# Tuning a minibinder against a DUF3010 protein

The starting design is a three-helix minibinder of 63 residues, with its first two helices resting against a DUF3010 domain-containing protein from Gammaproteobacteria. All structures and effects on binding here are computed predictions, not measurements.

Target: MKICAVELRSNEAVICLLTKSNGLFDLPECRAQKFIMQDSMDNEQMRNFQQTFKKLLDDYQIDRVVIRTRETRGKFAGSAIGFKLEAAIQLIDGVEVDFITSQEIKQKLKRNPLAIEFRATGLRQFQEAAFMTGYAYLGK

Starting design: MSAARREYIARFDELERQYESGEIPAEVFKRRFALQGYGGLDPADPEDRAVIEEMMRRFEAAQ

The predicted pose of the binder on its target:
């Protein structure tokens, strides 16, 4: 299975591609690390985000998008722009989208902790949450 | 033997096979082994720890 893990924060969709095959994890090469929304009130920019995201999924033959959930209310609620990007991803024709909570991620990482330091992955530091989302999702 | 131990050994067996056959390079072998973690085993459990240590010995010997 090849997944695109997504952390939505502020006006960005941060991504990390992961694979699991025969029980073995890997990190496929990917030239894209995040997508930035400058003006979510601009219909063209929202459409371009969705089309660009879909092209990534097609080019890398992604089986599923996995999104870390965010609160909708309260002091720690996710940004409104982030929820608009989430919806744009969900509406991509033919895409499979699964959600995973921070609590689920924490529990899954307890059962299968990462045995290397994150920096050893070669990913950018801002991708850590997206990586941990995908690693937990693919783990038992 | 537990299902978790069997699965962990089987994943290492497959990874070792890929490397020794030349299907994957050493860099990929090391990365995939590291990303496995303890494979759901508990290193505080003596039986699980023995399996982890044996796979680590085999990993080192294969290089």
């Amino acid at each position: 299975m090849k997944i695109c893990a997504v952390e939505l924060r502020s006006n960005e969709a941060v991504i990390c591609l992961l694979t699991k095959s025969n029980g073995l994890f890997d990190l496929p090469e990917c030239r894209a690390q995040k997508f930035i929304m400058q003006d979510s009130m601009d219909n063209e920019q929202m459409r371009n985000f969705q089309q660009t995201f879909k092209k990534l999924l097609d080019d890398y033959q992604i089986d599923r998008v996995v999104i870390r959930t965010r609160e909708t209310r309260g002091k720690f609620a996710g940004s409104a722009i982030g929820f608009k990007l989430e919806a744009a991803i969900q509406l991509i024709d033919g895409v499979e989208v699964d959600f995973i909570t921070s609590q689920e991620i924490k529990q899954k990482l307890k059962r299968n902790p990462l045995a290397i330091e994150f920096r050893a992955t070669g990913l950018r530091q801002f991708q850590e949450a997206a990586f941990m989302t995908g690693y937990a999702y693919l783990g038992k | 033997m537990s299902a978790a131990r069997r699965e962990y050994i089987a994943r290492f067996d497959e990874l070792e096979r890929q490397y020794e056959s030349g299907e994957i390079p050493a860099e990929v072998f090391k990365r995939r082994f590291a990303l496995q973690g303890y494979g759901g085993l508990d290193p505080a459990d003596p039986e699980d720890r023995a399996v982890i240590e044996e796979m680590m010995r085999r990993f080192e010997a294969a290089q």

On binder helix 1, E7 forms a salt bridge with target K140, while R11 and I15's predecessor are best considered together: R11 leans on target G23 and L15 on target L24. On helix 2, R31 and R32 both pair with target D26, and A34 sits against target I116. Binder L35 nestles among target F25, D26, L27 and F131, and its backbone hydrogen-bonds to target Y135.

## Helix 1 and the loop after helix 2

Design 1 is L15I+G39A, and its predicted binding far surpasses that of the start. Binder I15 keeps the hydrophobic contact with target L24. In the loop, G39 only grazes target N112, whereas A39 packs against it and makes a backbone hydrogen bond. Alanine is less flexible than glycine and may steady the loop, though the two mutations cannot be credited separately.

Elsewhere, binder R11 shifts from target G23 to L24, binder Q36 joins it there, and binder R31 gains a hydrogen bond to the backbone of target L27. This becomes the best design so far, and both mutations carry forward.

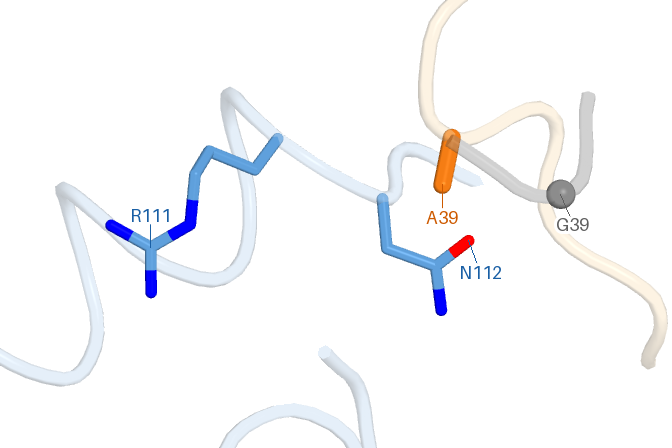
G39A beside target R111 and N112, with the old side chain in gray, the new one in orange and target residues in blue. Only one of the repeated predictions is pictured each time, with dashes for its possible hydrogen bonds; only those that persist from model to model count as bonds in the text.

Design 2 is E27D+A39G+F59L, and its predicted engagement with the target fades sharply. Binder E27 has no stable contact to lose, but A39 holds target N112 and F59 lies against target I116. The variant cannot be placed reliably, so a looser loop and reduced cover of I116 are only plausible causes. Design 1 stays.

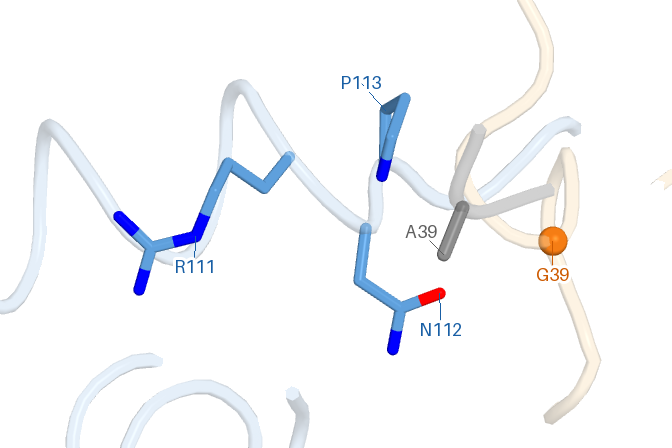
A39G, laid onto the earlier design's pose, near target R111, N112 and P113.

In design 3, R11L+Y38F seems strongly unfavorable to modelled binding. Beforehand, binder R11 rests on target L24, and binder Y38 spans target P113, L114 and A115, with a hydrogen bond between its backbone and that of P113. Afterward no dependable pose emerges. Both replacements could still pack, so the lost charge, reach or hydroxyl may matter, and neither is kept.

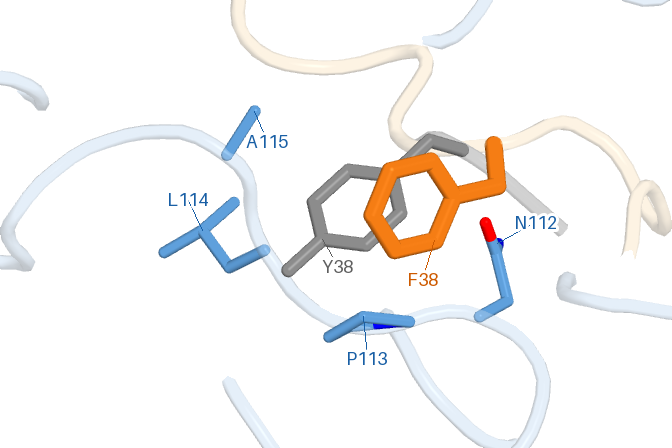
Y38F alongside target N112, P113, L114 and A115.

## Helix 2 and its flanking contacts

Where R31Q+L35F+Y38A is made, in design 4, predicted affinity drops steeply. Glutamine cannot reproduce the salt bridge from binder R31 to target D26. Phenylalanine may crowd the space that L35 fills beside target F25, L27 and F131, and alanine removes the ring covering target P113 to A115. The pose is now uncertain and any of these could be responsible, so all are dropped.

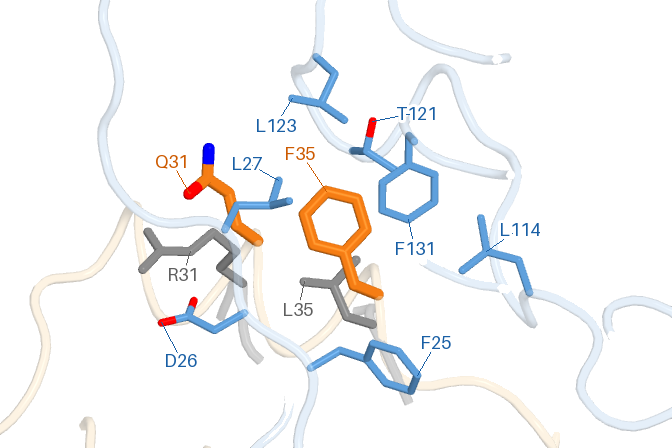
L35F and R31Q among target residues including F25, D26, L27 and F131.

Design 5 puts R32Y+M56I on the binder: predicted binding is far down against the best design so far. Binder R32 had paired with target D26 and M56 had touched target A115, but the new contacts cannot be trusted. Replacing a positive charge beside an aspartate with a neutral ring is a reasonable suspect. The pair is set aside.

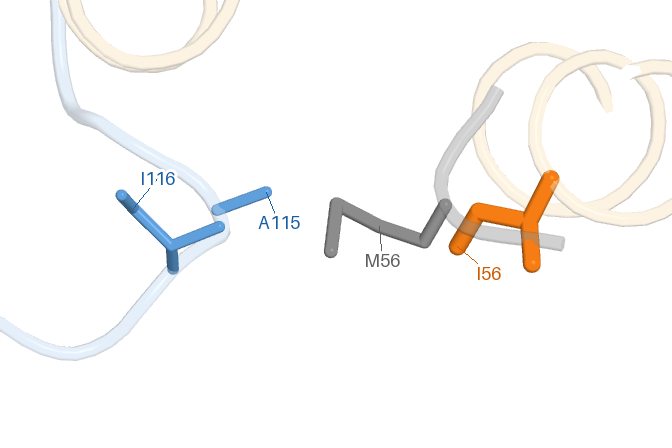
M56I, overlaid on the earlier design's pose, next to target A115 and I116.

Design 6, E14M+Q36I, trails design 1 badly in computed binding and is not kept. Binder E14 hardly reaches target L24, whereas Q36 packs against it and hydrogen-bonds to the backbone of target F25. An isoleucine side chain cannot make that bond, and its branching may strain the loop, although there is no credible pose to check this against.

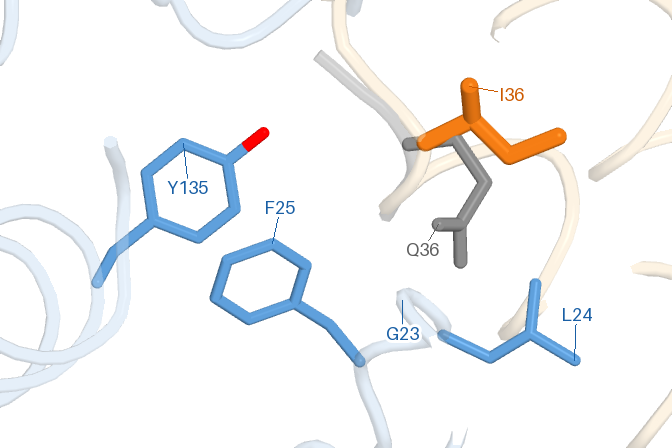
Q36I with target G23, L24, F25 and Y135.

With R31I+R32F+A34R, design 7, expected engagement weakens greatly, and the binder finds no clear seat. Both arginines that paired with target D26 become hydrophobic. The new arginine replaces a small alanine against nonpolar target I116, where a long charged chain probably fits poorly and is unlikely to compensate. None of these carries forward.

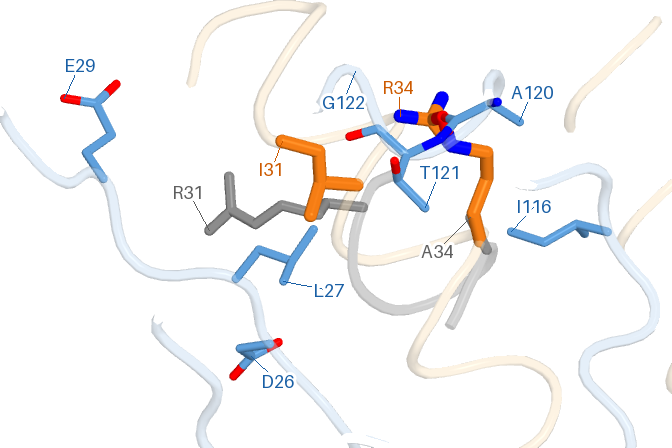
A34R and R31I near target residues including D26, L27, E29 and I116.

In design 8, V28L+M56N+F59Y appears highly unfavorable to predicted binding. In the parent, binder V28 only brushes target D26, while M56 and F59 on helix 3 cover target A115 and I116. Polar asparagine may suit that greasy patch poorly, but the variant's placement is unresolved and no mutation is isolated. Design 1 remains the base.

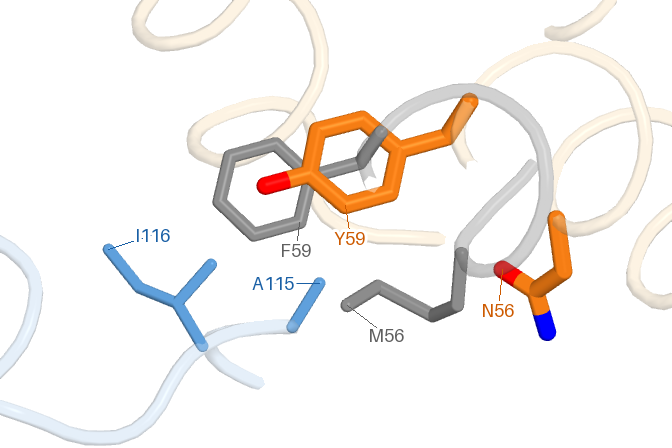
M56N and F59Y facing target A115 and I116.

Design 9 makes R11K+A34T, and modelled affinity falls a long way. Lysine keeps the charge of the arginine lying on target L24 but loses its flat head group. Threonine adds a branch and a hydroxyl where alanine met target I116. These modest changes leave no convincing complex, suggesting that at least one site is particular about shape, and both are discarded.

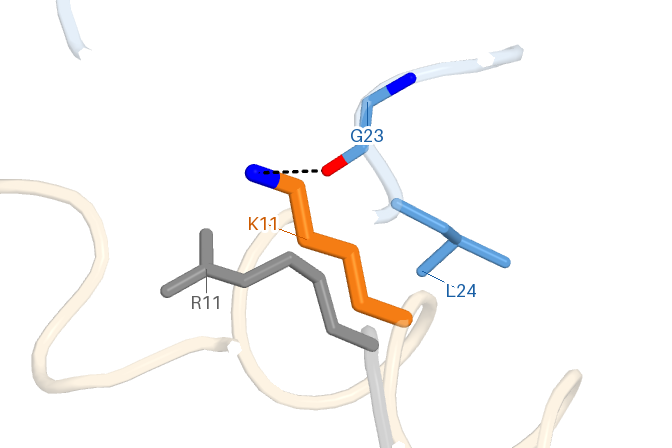
R11K beside target G23 and L24.

Design 10 tries R32Y+Q36L: computed binding is well down, with no reliable pose, and the pair is dropped. Tyrosine gives up the salt bridge to target D26. Leucine could still touch target L24, but its side chain cannot bond to the backbone of target F25. As in designs 5 and 6, this edge of the target seems to need polar partners as well as packing.

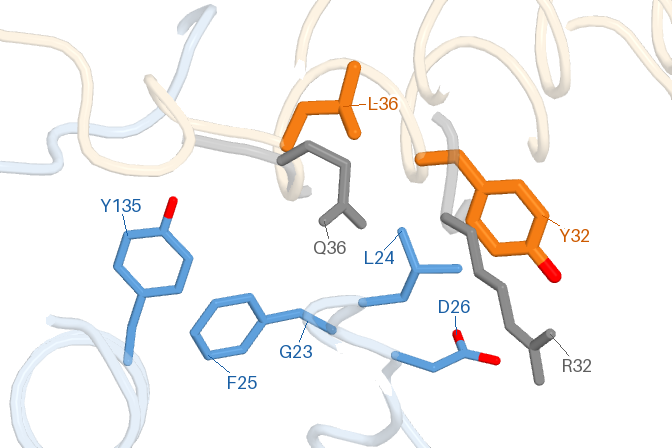
Q36L and R32Y around target G23, L24, F25, D26 and Y135.

For design 11, I15D+A34E, predicted binding falls far behind the best design so far. The original residues make nonpolar contacts with target L24 and I116, and the variant has no well-defined interface. Burying carboxylates against hydrocarbon is costly, which probably contributes. Neither mutation is retained.

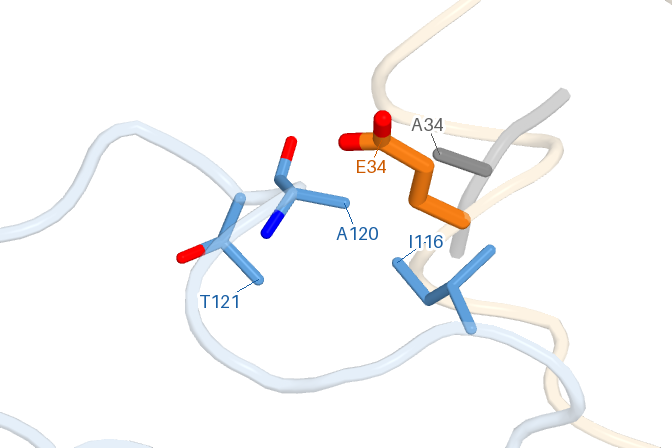
A34E, placed on the earlier design's pose, near target I116, A120 and T121.

## Helix 3 and the surrounding interface

Design 12 is I9T+A44D+M56I, and its predicted engagement strengthens. Binder positions 9 and 44 make no lasting target contact before or after, and I56 sits on target A115 as methionine did. Elsewhere, binder Y38 gains a backbone hydrogen bond to target N112 and binder F59 reaches target A120, while binder L35 loses its bond to target Y135.

A small resettling of the binder may explain the gain, though no single mutation can claim it. The result also points toward R32Y as the trouble in design 5. All three mutations carry forward in the new best design so far.

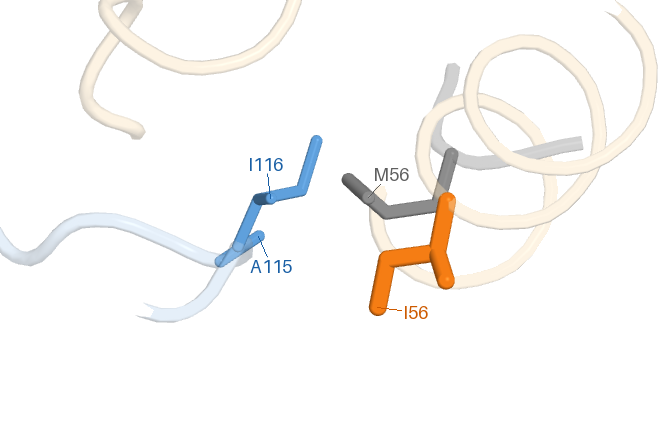
M56I against target A115 and I116.

Placed in that background, R11Y+A34H (design 13) looks very unfavorable to computed binding and is not adopted. Rings replace the arginine on target L24 and the alanine on target I116, and the pose becomes doubtful. Every replacement of A34 has been larger and has come with a predicted loss, which suggests limited room, though each had other mutations alongside.

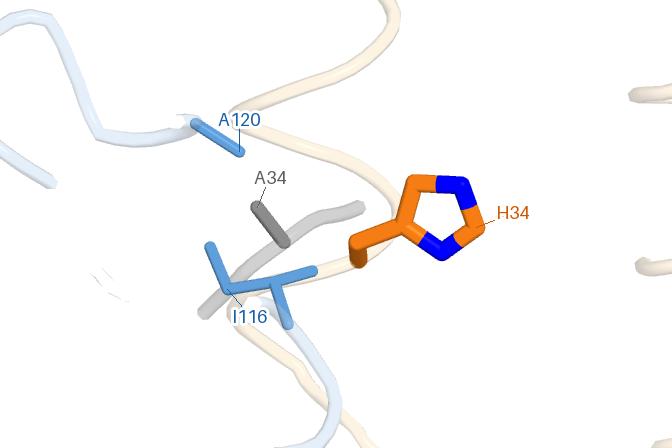
A34H next to target I116 and A120.

With I15L+A39G, design 14, expected affinity plunges. This reverses design 1's mutations, changing the shape offered to target L24 and removing the methyl group beside target N112. No trustworthy pose remains, so the pair still matters in this background and design 12 stays. Design 2 also contained A39G, which supports the idea of a steadier loop without proving it.

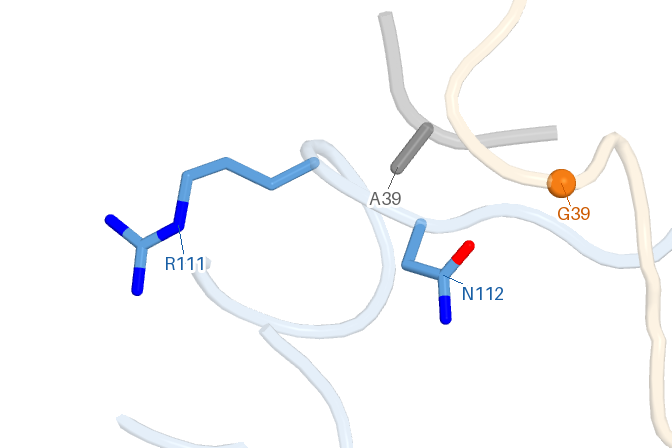
A39G, superimposed on the earlier design's pose, by target R111 and N112.

Design 15 brings R32T+Q36T+G37W+Y38L: modelled binding is down heavily, and the binder's position is unclear. The threonines are probably too short to reach target D26 and the backbone of target F25. Binder G37, whose backbone bonds to target Y135, acquires a bulky ring, while leucine offers target P113 to A115 less surface than tyrosine. The causes cannot be separated, and nothing is kept.

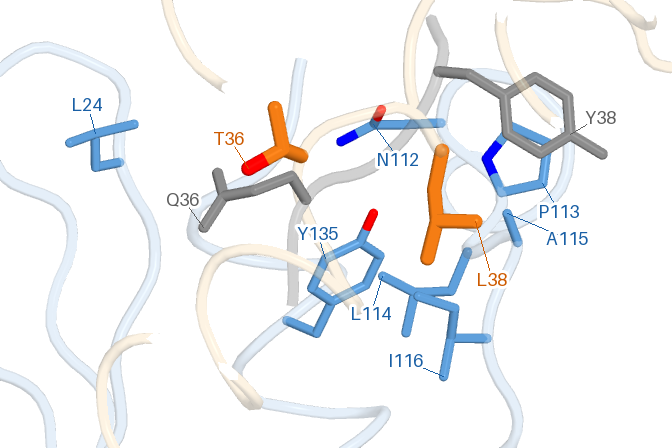
Y38L and Q36T, laid onto the earlier design's pose, with target L24, N112 through I116, and Y135.

Design 16 is E27A+K30R+F33L+F59Y, and its predicted binding surpasses design 12 by a wide margin. Binder positions 27 and 30 still have no steady target contact, and L33 skims target I116 as phenylalanine did. Binder Y59 keeps the contact with target I116 but not A120, and binder I56 now reaches I116 too.

These small shifts do not explain so large a gain. They do show that F59Y can be accommodated, making M56N or V28L the likelier problem in design 8. All four mutations join the best design so far.

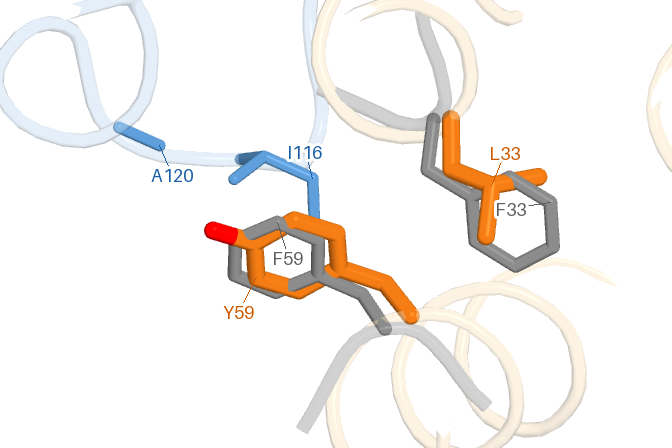
F59Y and F33L near target I116 and A120.

In design 17, I15T+L35F, predicted engagement fades markedly, and the pair is rejected. Threonine offers target L24 less hydrophobic surface than isoleucine, and phenylalanine may overfill the site formed by target F25, D26, L27 and F131. The new contacts are uncertain. L35F also accompanied the loss in design 4, but is never tested alone.

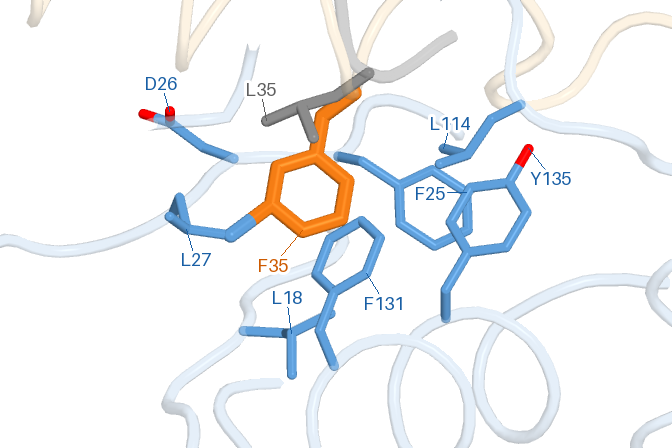
L35F among target residues including F25, D26, L27, F131 and Y135.

## What the target wants

The overall best is design 16, which is predicted to bind far better than the start and has a confidently modelled interface. It carries I9T+L15I+E27A+K30R+F33L+G39A+A44D+M56I+F59Y.

Final design: MSAARREYTARFDEIERQYESGEIPAAVFRRRLALQGYAGLDPDDPEDRAVIEEMIRRYEAAQ

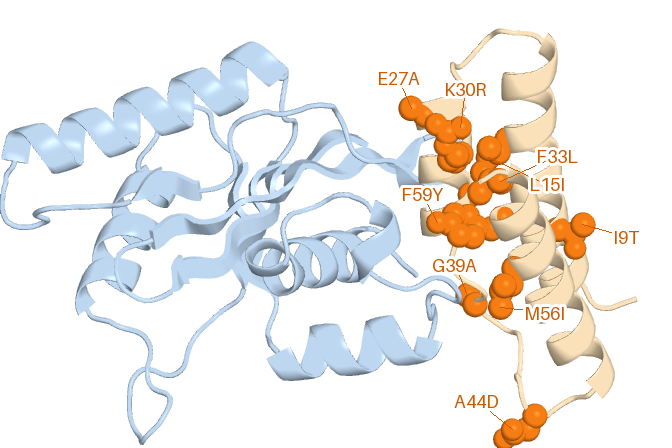
The whole final complex, with the target in pale blue, the binder in pale orange and side chains that differ from the start as orange spheres.

Along target L24 to E29, the predictions favor fitted packing together with specific polar contacts. Binder R11, I15 and Q36 surround target L24, and Q36 also bonds to the backbone of target F25. Binder arginines 31 and 32 pair with target D26, with R31 also reaching target E29 in the final design. Leucine at binder position 35 fills the hydrophobic site by target F25, L27 and F131.

Along target N112 to I116, they favor alanine at binder position 34 and a loop of G37, Y38 and A39, which makes backbone hydrogen bonds to target Y135, N112 and P113. From helix 3, an aliphatic residue at 56 and an aromatic one at 59 cover target A115 and I116.

The predictions disfavor designs that remove those arginines, enlarge binder positions 34 or 35, put polar residues at 15 or 56, replace Q36 or Y38, or return glycine to 39. Since every design changes several residues at once, these preferences are firmer as a pattern than at any single position.